Designing a minibinder for the ribonuclease P protein component

The target is the ribonuclease P protein component from Chthonomonas.

Target sequence: MLPRPLRLRARKDFQAVYREGRSLVNRDVVLYLRKRNGDDASNPSHPRIGFVVSKKVGKAVIRNRLRRRLREAVRLQVKRLKQEPYDLVFVARSSLLKRAWPDVLTAVSAVLQQAGILDEAGGENSSSGGEGAGG

Starting binder sequence: NLLEEMNKGDIIIRIYPADEEGKRVRIVLTHLKTGYVKIAEAPASEAIDAAHNANLDFIDELFEAADQ

The two are predicted to dock like this:
Amino acid sequence: MLPRPLRLRARKDFQAVYREGRSLVNRDVVLYLRKRNGDDASNPSHPRIGFVVSKKVGKAVIRNRLRRRLREAVRLQVKRLKQEPYDLVFVARSSLLKRAWPDVLTAVSAVLQQAGILDEAGGENSSSGGEGAGG
Amino acid sequence: NLLEEMNKGDIIIRIYPADEEGKRVRIVLTHLKTGYVKIAEAPASEAIDAAHNANLDFIDELFEAADQ
């Protein structure tokens, strides 16, 4: 579960992302991305993240299950996100329902890499020694 | 009469009035690479959410077309 400050919750904030953000698409996920403007205390320098599941996926129980899987996959990438004031909305497409867990992770990682908002060069998997340890 | 234009990568979304009273909008989505077009209509108060939902539907339709 994402920490409370990282959650995008207000309808107006989702609408701002839909209106003004750019979108990145693969078969399983749509990512909307909007950089917040301003530098006052109400515009923190960290990302805020929302999750949406397409209504075509199915009934609420199935959509909620898929939303939880998508949220968990994104949560695993949170420490790699640039600490910049982005609002992100991840949309699960119906094809994501058919994916095994490793493929869900890959779809999320791929769209984040596409967006260029990961802290690491090349958007590598963060599973270990990408730093060339011991060098 | 264009009320708003939103650029969503390969898709351009344009919103127009659909009545004289400004209570309804017509949403026109164009996929630049194929020229495919989708049209939706919604209450003006729901224009942004409707455009978002139409964009998701259009993306699904484009993938289906490419798969055939």

Every structure and outcome described here is a computed prediction, and none rests on a binding measurement.

Step 1. Problem: For the H52F variant, in which direction does predicted binding to the target move? Solution: Upward; binding is predicted to improve over the starting design. On the binder's helix, His52 packs against the target's Tyr18 and Tyr32 and hydrogen-bonds to Tyr32. Phe52 gives up that bond, keeps both tyrosine contacts and also reaches the target's Val52 and Val91. The binder shifts as well: its Met6, Lys8 and Ala51 backbone make new contacts with Tyr18, while its Ile48 loses one. A larger, less polar aromatic ring seems to suit this patch of tyrosines and valines. H52F is carried forward.

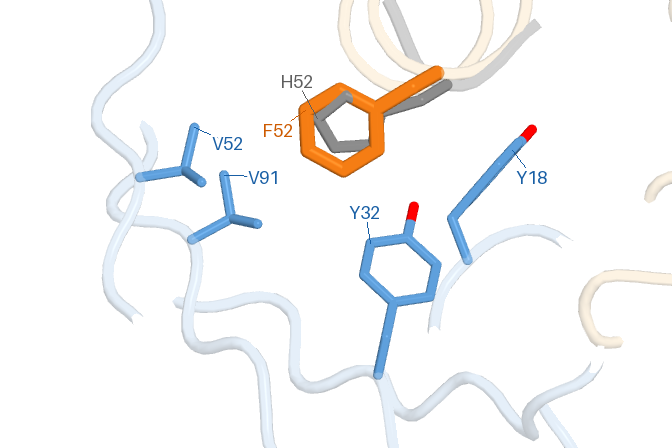
H52F beside the target's Tyr18, Tyr32, Val52 and Val91, with the old side chain in gray, the new one in orange and target residues in blue. Each close-up shows one of several predicted models, with close polar atoms joined by dashes; the description keeps to bonds found in a majority of the models.

Step 2. Problem: How does I13T change predicted affinity for the target? Solution: It probably lowers it, and by a wide margin. Position 13 lies on the binder's second strand, where isoleucine and threonine alike only graze the target's Tyr18. The one other difference is a new contact between the binder's Leu56 and the target's Tyr32, so the contacts do not explain the drop. The best design so far keeps Ile13.

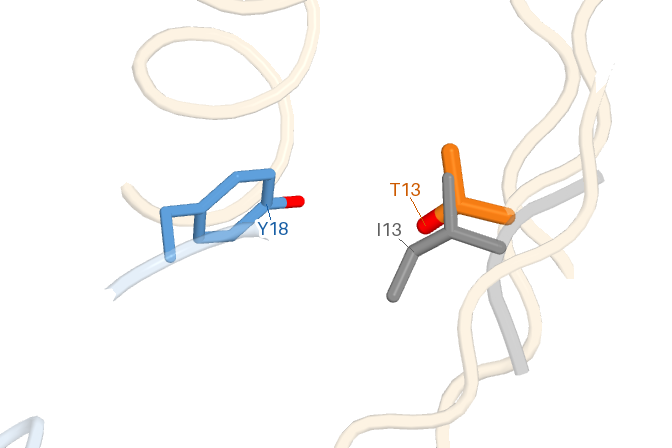
I13T near the target's Tyr18.

Step 3. Problem: Is it correct to say that the I48L variant outperforms the best design so far in predicted binding? Solution: No; the two are on par. The binder's helical Ile48 lies against the target's Gln15 and Arg19, and leucine keeps both contacts while adding Tyr18. The two side chains are equal in size and similarly nonpolar, so they plausibly cover this surface about equally well. Ile48 stays.

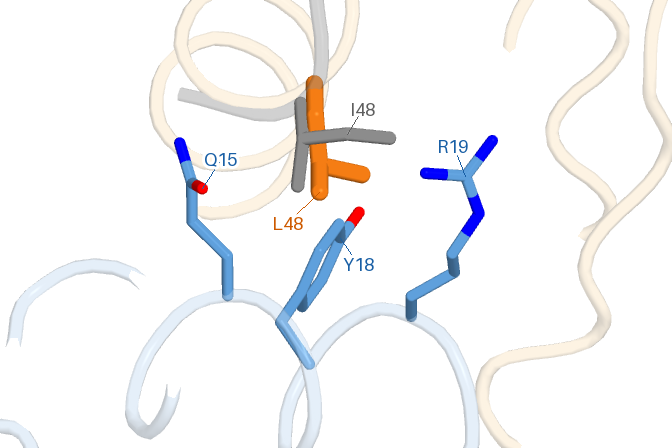
I48L with the target's Gln15, Tyr18 and Arg19.

Step 4. Problem: Which way does N55D move predicted binding? Solution: Upward; the model favors the variant. Asn55, on the binder's helix, rests against the target's Tyr18. Aspartate has nearly the same shape, preserves that contact and adds a hydrogen bond to Tyr18. A carboxylate is a good acceptor for a tyrosine hydroxyl, and its negative charge may also be welcome on a target so rich in arginine. N55D joins H52F in the best design so far.

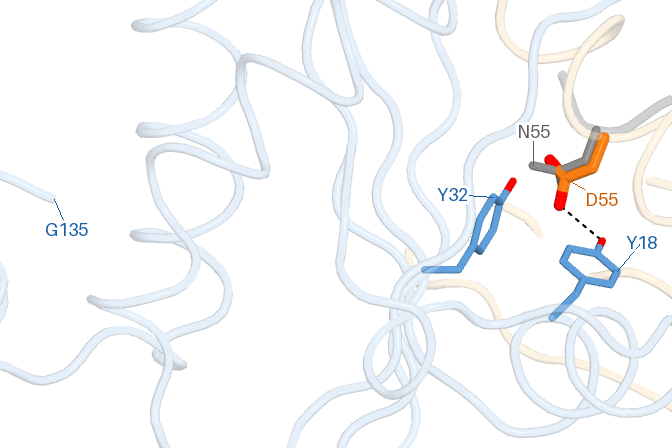
N55D with the target's Tyr18 and Tyr32.

Step 5. Problem: What does E4P do to predicted affinity? Solution: It probably lowers it sharply. Glu4, on the binder's first strand, lies along the target's Arg19 and forms a salt bridge with it, whereas proline makes no lasting contact with the target. The effects spread: the binder's Met6 and Asp55 lose Tyr18, and Asp55 bonds to the target's Tyr32 instead. New contacts from the binder's Ile48 to Tyr18 and from its Leu56 to the target's Val30 do not compensate. The lost charge pair is a likely cause, and proline, which lacks a backbone NH, may also disturb the strand. Glu4 is retained.

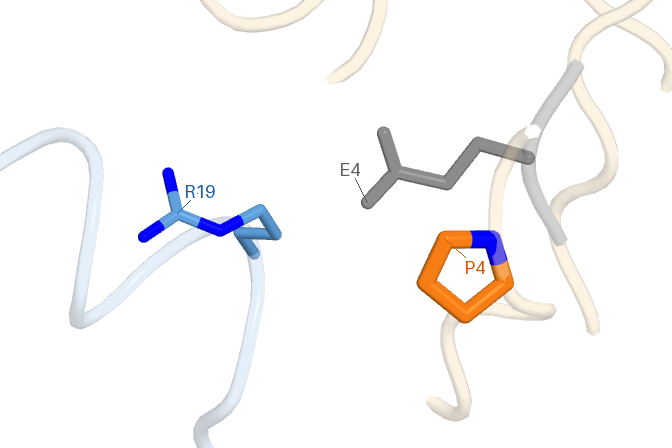
E4P beside the target's Arg19.

Step 6. Problem: Does the N7R/K8H/I13T variant outperform the best design so far in predicted binding? Solution: Yes; it is predicted to bind better. On the binder's first strand, Lys8 packs against the target's Tyr18 and hydrogen-bonds to the backbone of Tyr18 and Gly21. His8 keeps only the Tyr18 bond but lies against a broader surface made of the target's Tyr18, Arg22, Ser23 and Tyr32. Arg7 just brushes the target's Gly21, where Asn7 had no steady contact, and Thr13, like Ile13, hardly reaches Tyr18. Elsewhere, the binder's Ile48 and Ala51 settle against Tyr18, and its Asp55 moves its hydrogen bond from Tyr18 to Tyr32. The histidine's wider footprint is a tempting explanation, but the three changes arrive together and none can claim the credit. I13T was very costly alone in step 2, so its effect may depend on the rest of the sequence. All three are carried forward.

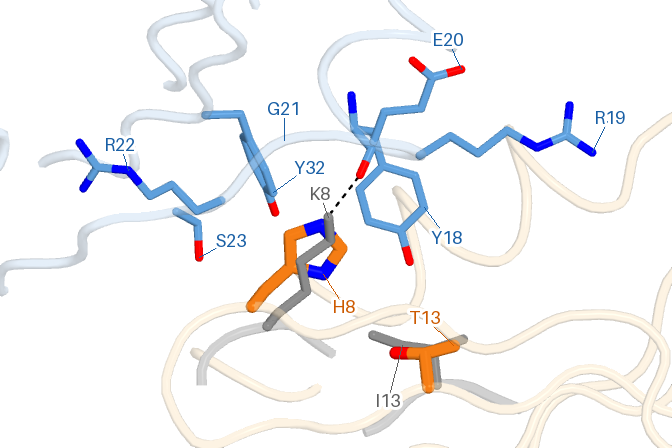
K8H and I13T with the target's Tyr18, Gly21, Arg22, Ser23 and Tyr32.

Step 7. Problem: For the G9P/T13V/F52M variant, in which direction does predicted binding move? Solution: Downward; it deteriorates greatly. In a binder loop, Pro9 skims the target's Ser23 just as Gly9 does, and Val13 remains at the fringe of the target's Tyr18. Met52 keeps the target's two tyrosines but misses its Val52 and Val91. The binder's Ile48 and Ala51 stop packing against Tyr18, and its Asp55 bond returns from Tyr32 to Tyr18. Losing the aromatic ring could matter, as could stiffening a glycine loop with proline, but this step cannot separate them. None of the changes is kept.

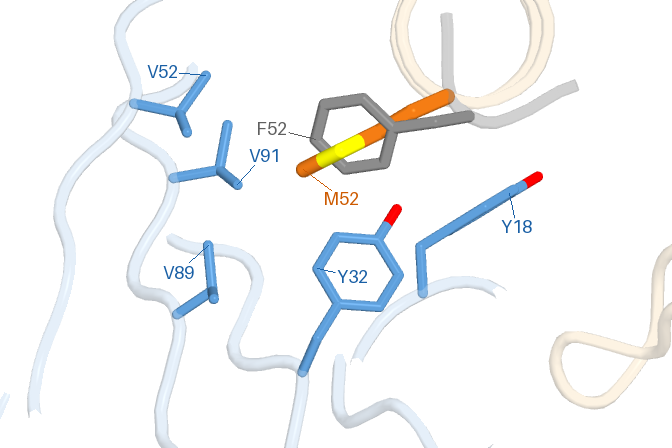
F52M among the target's Tyr18, Tyr32, Val52, Val89 and Val91.

Step 8. Problem: How does H8T/A51V/D55S change predicted affinity? Solution: It probably lowers it a great deal. The model cannot place this variant on the target with confidence, so its new contacts are unknown. All three original binder residues touch the target's Tyr18: His8 bonds to its backbone, Ala51 packs against it and bonds to it through the binder's backbone, and Asp55 lies against it while bonding to the target's Tyr32. Altering three neighbors of one tyrosine at once may undo the fit, though no single change can be blamed. The best design so far stands.

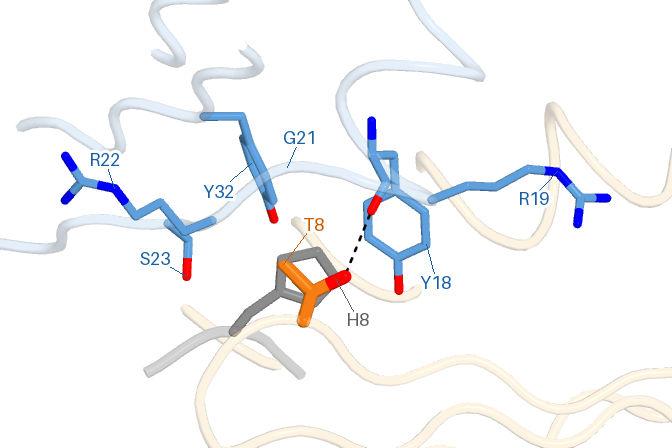
H8T with the target's Tyr18, Arg19, Gly21, Arg22, Ser23 and Tyr32.

Step 9. Problem: Is it correct to say that M6F/I48D/D55H outperforms the best design so far in predicted binding? Solution: No; it underperforms badly. The binder's Phe6 covers the target's Tyr18 and Arg19, as Met6 does. Asp48 loses Tyr18 but gains a salt bridge with Arg19, while the binder's Glu4 stops packing against that arginine. His55 retains the Tyr18 contact and the bond to the target's Tyr32, and packs against Tyr32 too. These contacts give no clear reason for so large a fall, and they show that an added salt bridge does not guarantee a better prediction. All three changes are dropped.

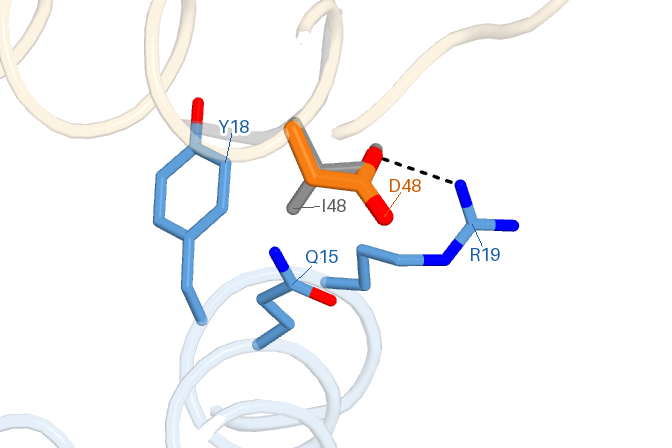
I48D with the target's Gln15, Tyr18 and Arg19.

Step 10. Problem: Which way does R7V move predicted binding? Solution: Neither way; the prediction is about the same. Arginine and valine at this position on the binder's first strand both make only glancing contact with the target's Gly21. Since a long, charged side chain and a short, nonpolar one do equally well, this side chain probably contributes little to the interface. Arg7 remains.

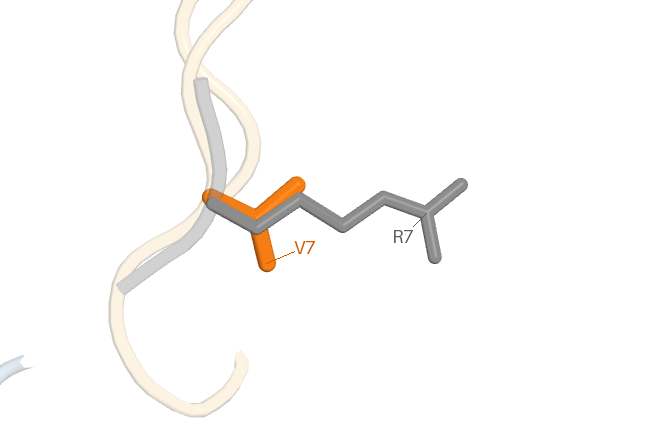
R7V, with no target residue close enough to be drawn.

Step 11. Problem: What does L56R do to predicted affinity? Solution: It probably lowers it steeply. Leu56, on the binder's helix, nestles against the target's Val30, Tyr32 and Val91, and arginine keeps only Val91. The binder's Phe52 also loses the target's Val52 and Val91, and its Ile48 loses Tyr18. A long, positively charged side chain appears ill suited to this hydrophobic patch, especially on a target that is already basic, and seems to unsettle the neighboring packing. Leu56 is kept.

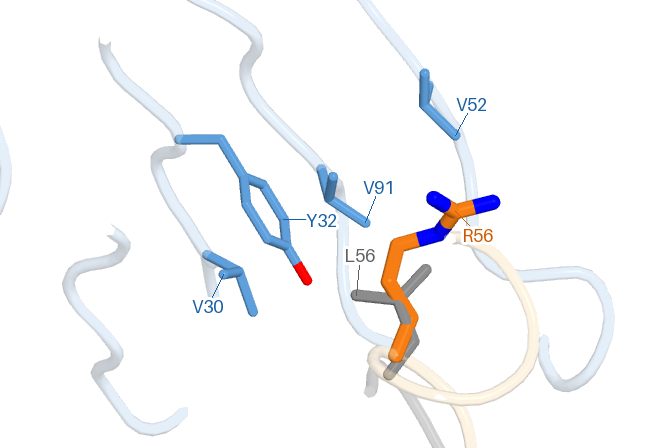
L56R facing the target's Val30, Tyr32, Val52 and Val91.

Step 12. Problem: Does the M6D variant outperform the best design so far in predicted binding? Solution: No; it underperforms. Met6 extends from the binder's first strand to lie against the target's Tyr18 and Arg19, while the shorter aspartate scarcely reaches either and forms no salt bridge. The binder also loses Glu4's packing against Arg19 and the bond from the Ala51 backbone to Tyr18. Despite the nearby arginine, this position seems to need nonpolar bulk more than negative charge. Met6 stays.

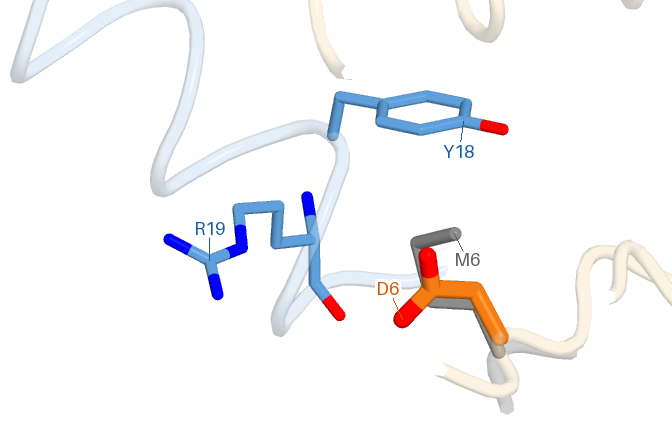
M6D near the target's Tyr18 and Arg19.

Step 13. Problem: For the H8L variant, in which direction does predicted binding move? Solution: Downward, and a long way. Leucine at binder position 8 touches the same target residues as histidine, namely Tyr18, Arg22, Ser23 and Tyr32, but the hydrogen bond to the Tyr18 backbone disappears. Histidine and the earlier lysine can both donate such a bond from their side chains, and leucine cannot. This suggests that the site needs a polar donor as well as packing. His8 is retained.

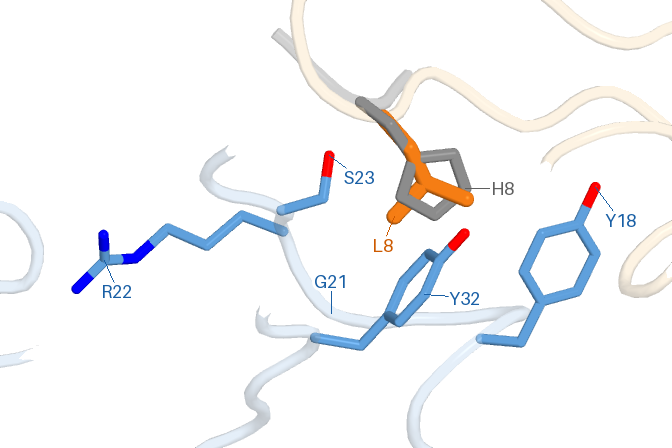
H8L with the target's Tyr18, Gly21, Arg22, Ser23 and Tyr32.

Step 14. Problem: How does M6L change predicted affinity? Solution: It probably leaves it unchanged. The binder's Leu6 lies against the target's Tyr18 and Arg19 just as Met6 does. Taken with step 12, this suggests that a medium-sized nonpolar side chain is what counts, with no special role for methionine's sulfur. The best design so far keeps Met6.

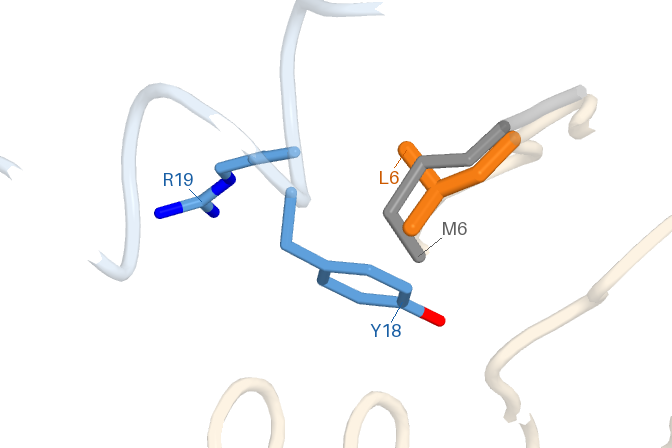
M6L beside the target's Tyr18 and Arg19.

Step 15. Problem: Is it correct to say that F52Y outperforms the best design so far in predicted binding? Solution: No; performance is on par. The binder's Tyr52 stays against the target's Tyr18 and Tyr32 but lacks phenylalanine's contacts with the target's Val52 and Val91. Because the prediction holds without them, a six-membered aromatic ring against the two tyrosines may matter more than reaching the valines. Phe52 remains.

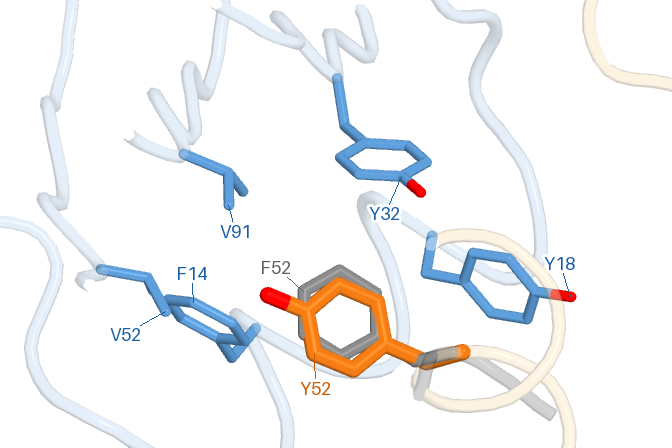
F52Y among the target's Phe14, Tyr18, Tyr32, Val52 and Val91.

Step 16. Problem: Which way does I48P move predicted binding? Solution: Neither way to any clear degree. The binder's Pro48 keeps the target's Gln15 and Arg19 but loses Tyr18, and the binder's Glu4 no longer packs against Arg19. Proline often disrupts a helix, but it may be tolerated here because position 48 is the earliest of this helix's contacts and plausibly lies near its start. As in step 3, touching Tyr18 from this position seems optional. Ile48 is kept.

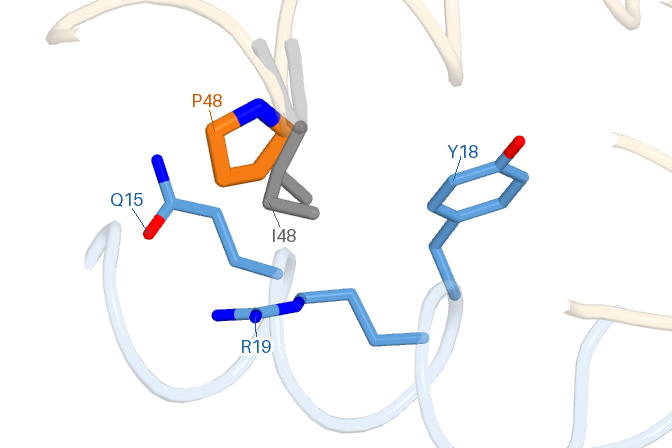
I48P with the target's Gln15, Tyr18 and Arg19.

The best design overall is the one from step 6, which carries N7R/K8H/I13T/H52F/N55D. It is predicted to bind far better than the starting design, and its interface is modelled with confidence.

Final binder sequence: NLLEEMRHGDIITRIYPADEEGKRVRIVLTHLKTGYVKIAEAPASEAIDAAFNADLDFIDELFEAADQ

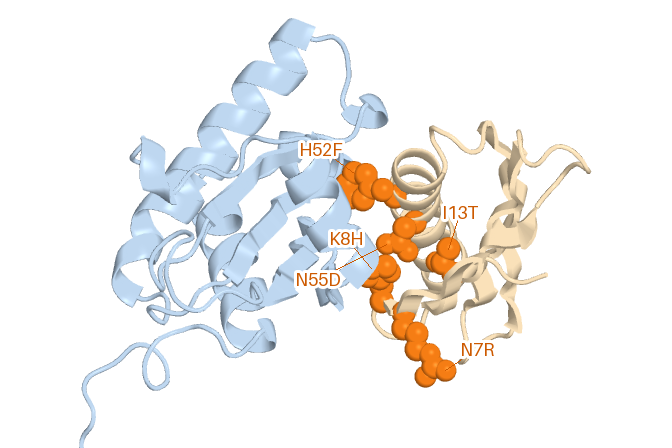
The final complex, with the target in pale blue, the binder in pale orange and the side chains that differ from the start as orange spheres.

The predictions favor a binder that surrounds the target's Tyr18 and Tyr32 from both a strand and a helix. On the strand, they favor glutamate at position 4 to pair with the target's Arg19, methionine or leucine at 6, and a residue such as histidine at 8 that both packs and bonds to the Tyr18 backbone. On the helix, they favor phenylalanine or tyrosine at 52, aspartate at 55 to bond with a target tyrosine, and a hydrophobic leucine at 56 against the target's Val30, Tyr32 and Val91. Position 48 accepts isoleucine, leucine or proline, and position 7 accepts arginine or valine.

The rest of the modelled interface is never varied, so its importance is untested. The binder's Ile59 and Phe63 cover the target's Val25, while salt bridges join binder Asp49 to target Arg11, binder Asp57 to target Lys56, binder Asp60 to target Lys56 and Arg93, and binder Asp67 to target Arg27.

The predictions argue against proline at binder position 4, aspartate at 6, leucine at 8 and arginine at 56, and they call for caution at 13, where the outcome seems to depend on context. Overall, they favor acidic side chains facing the target's basic residues, nonpolar ones on its tyrosine and valine patch, and well-placed hydrogen bonds to Tyr18 and Tyr32.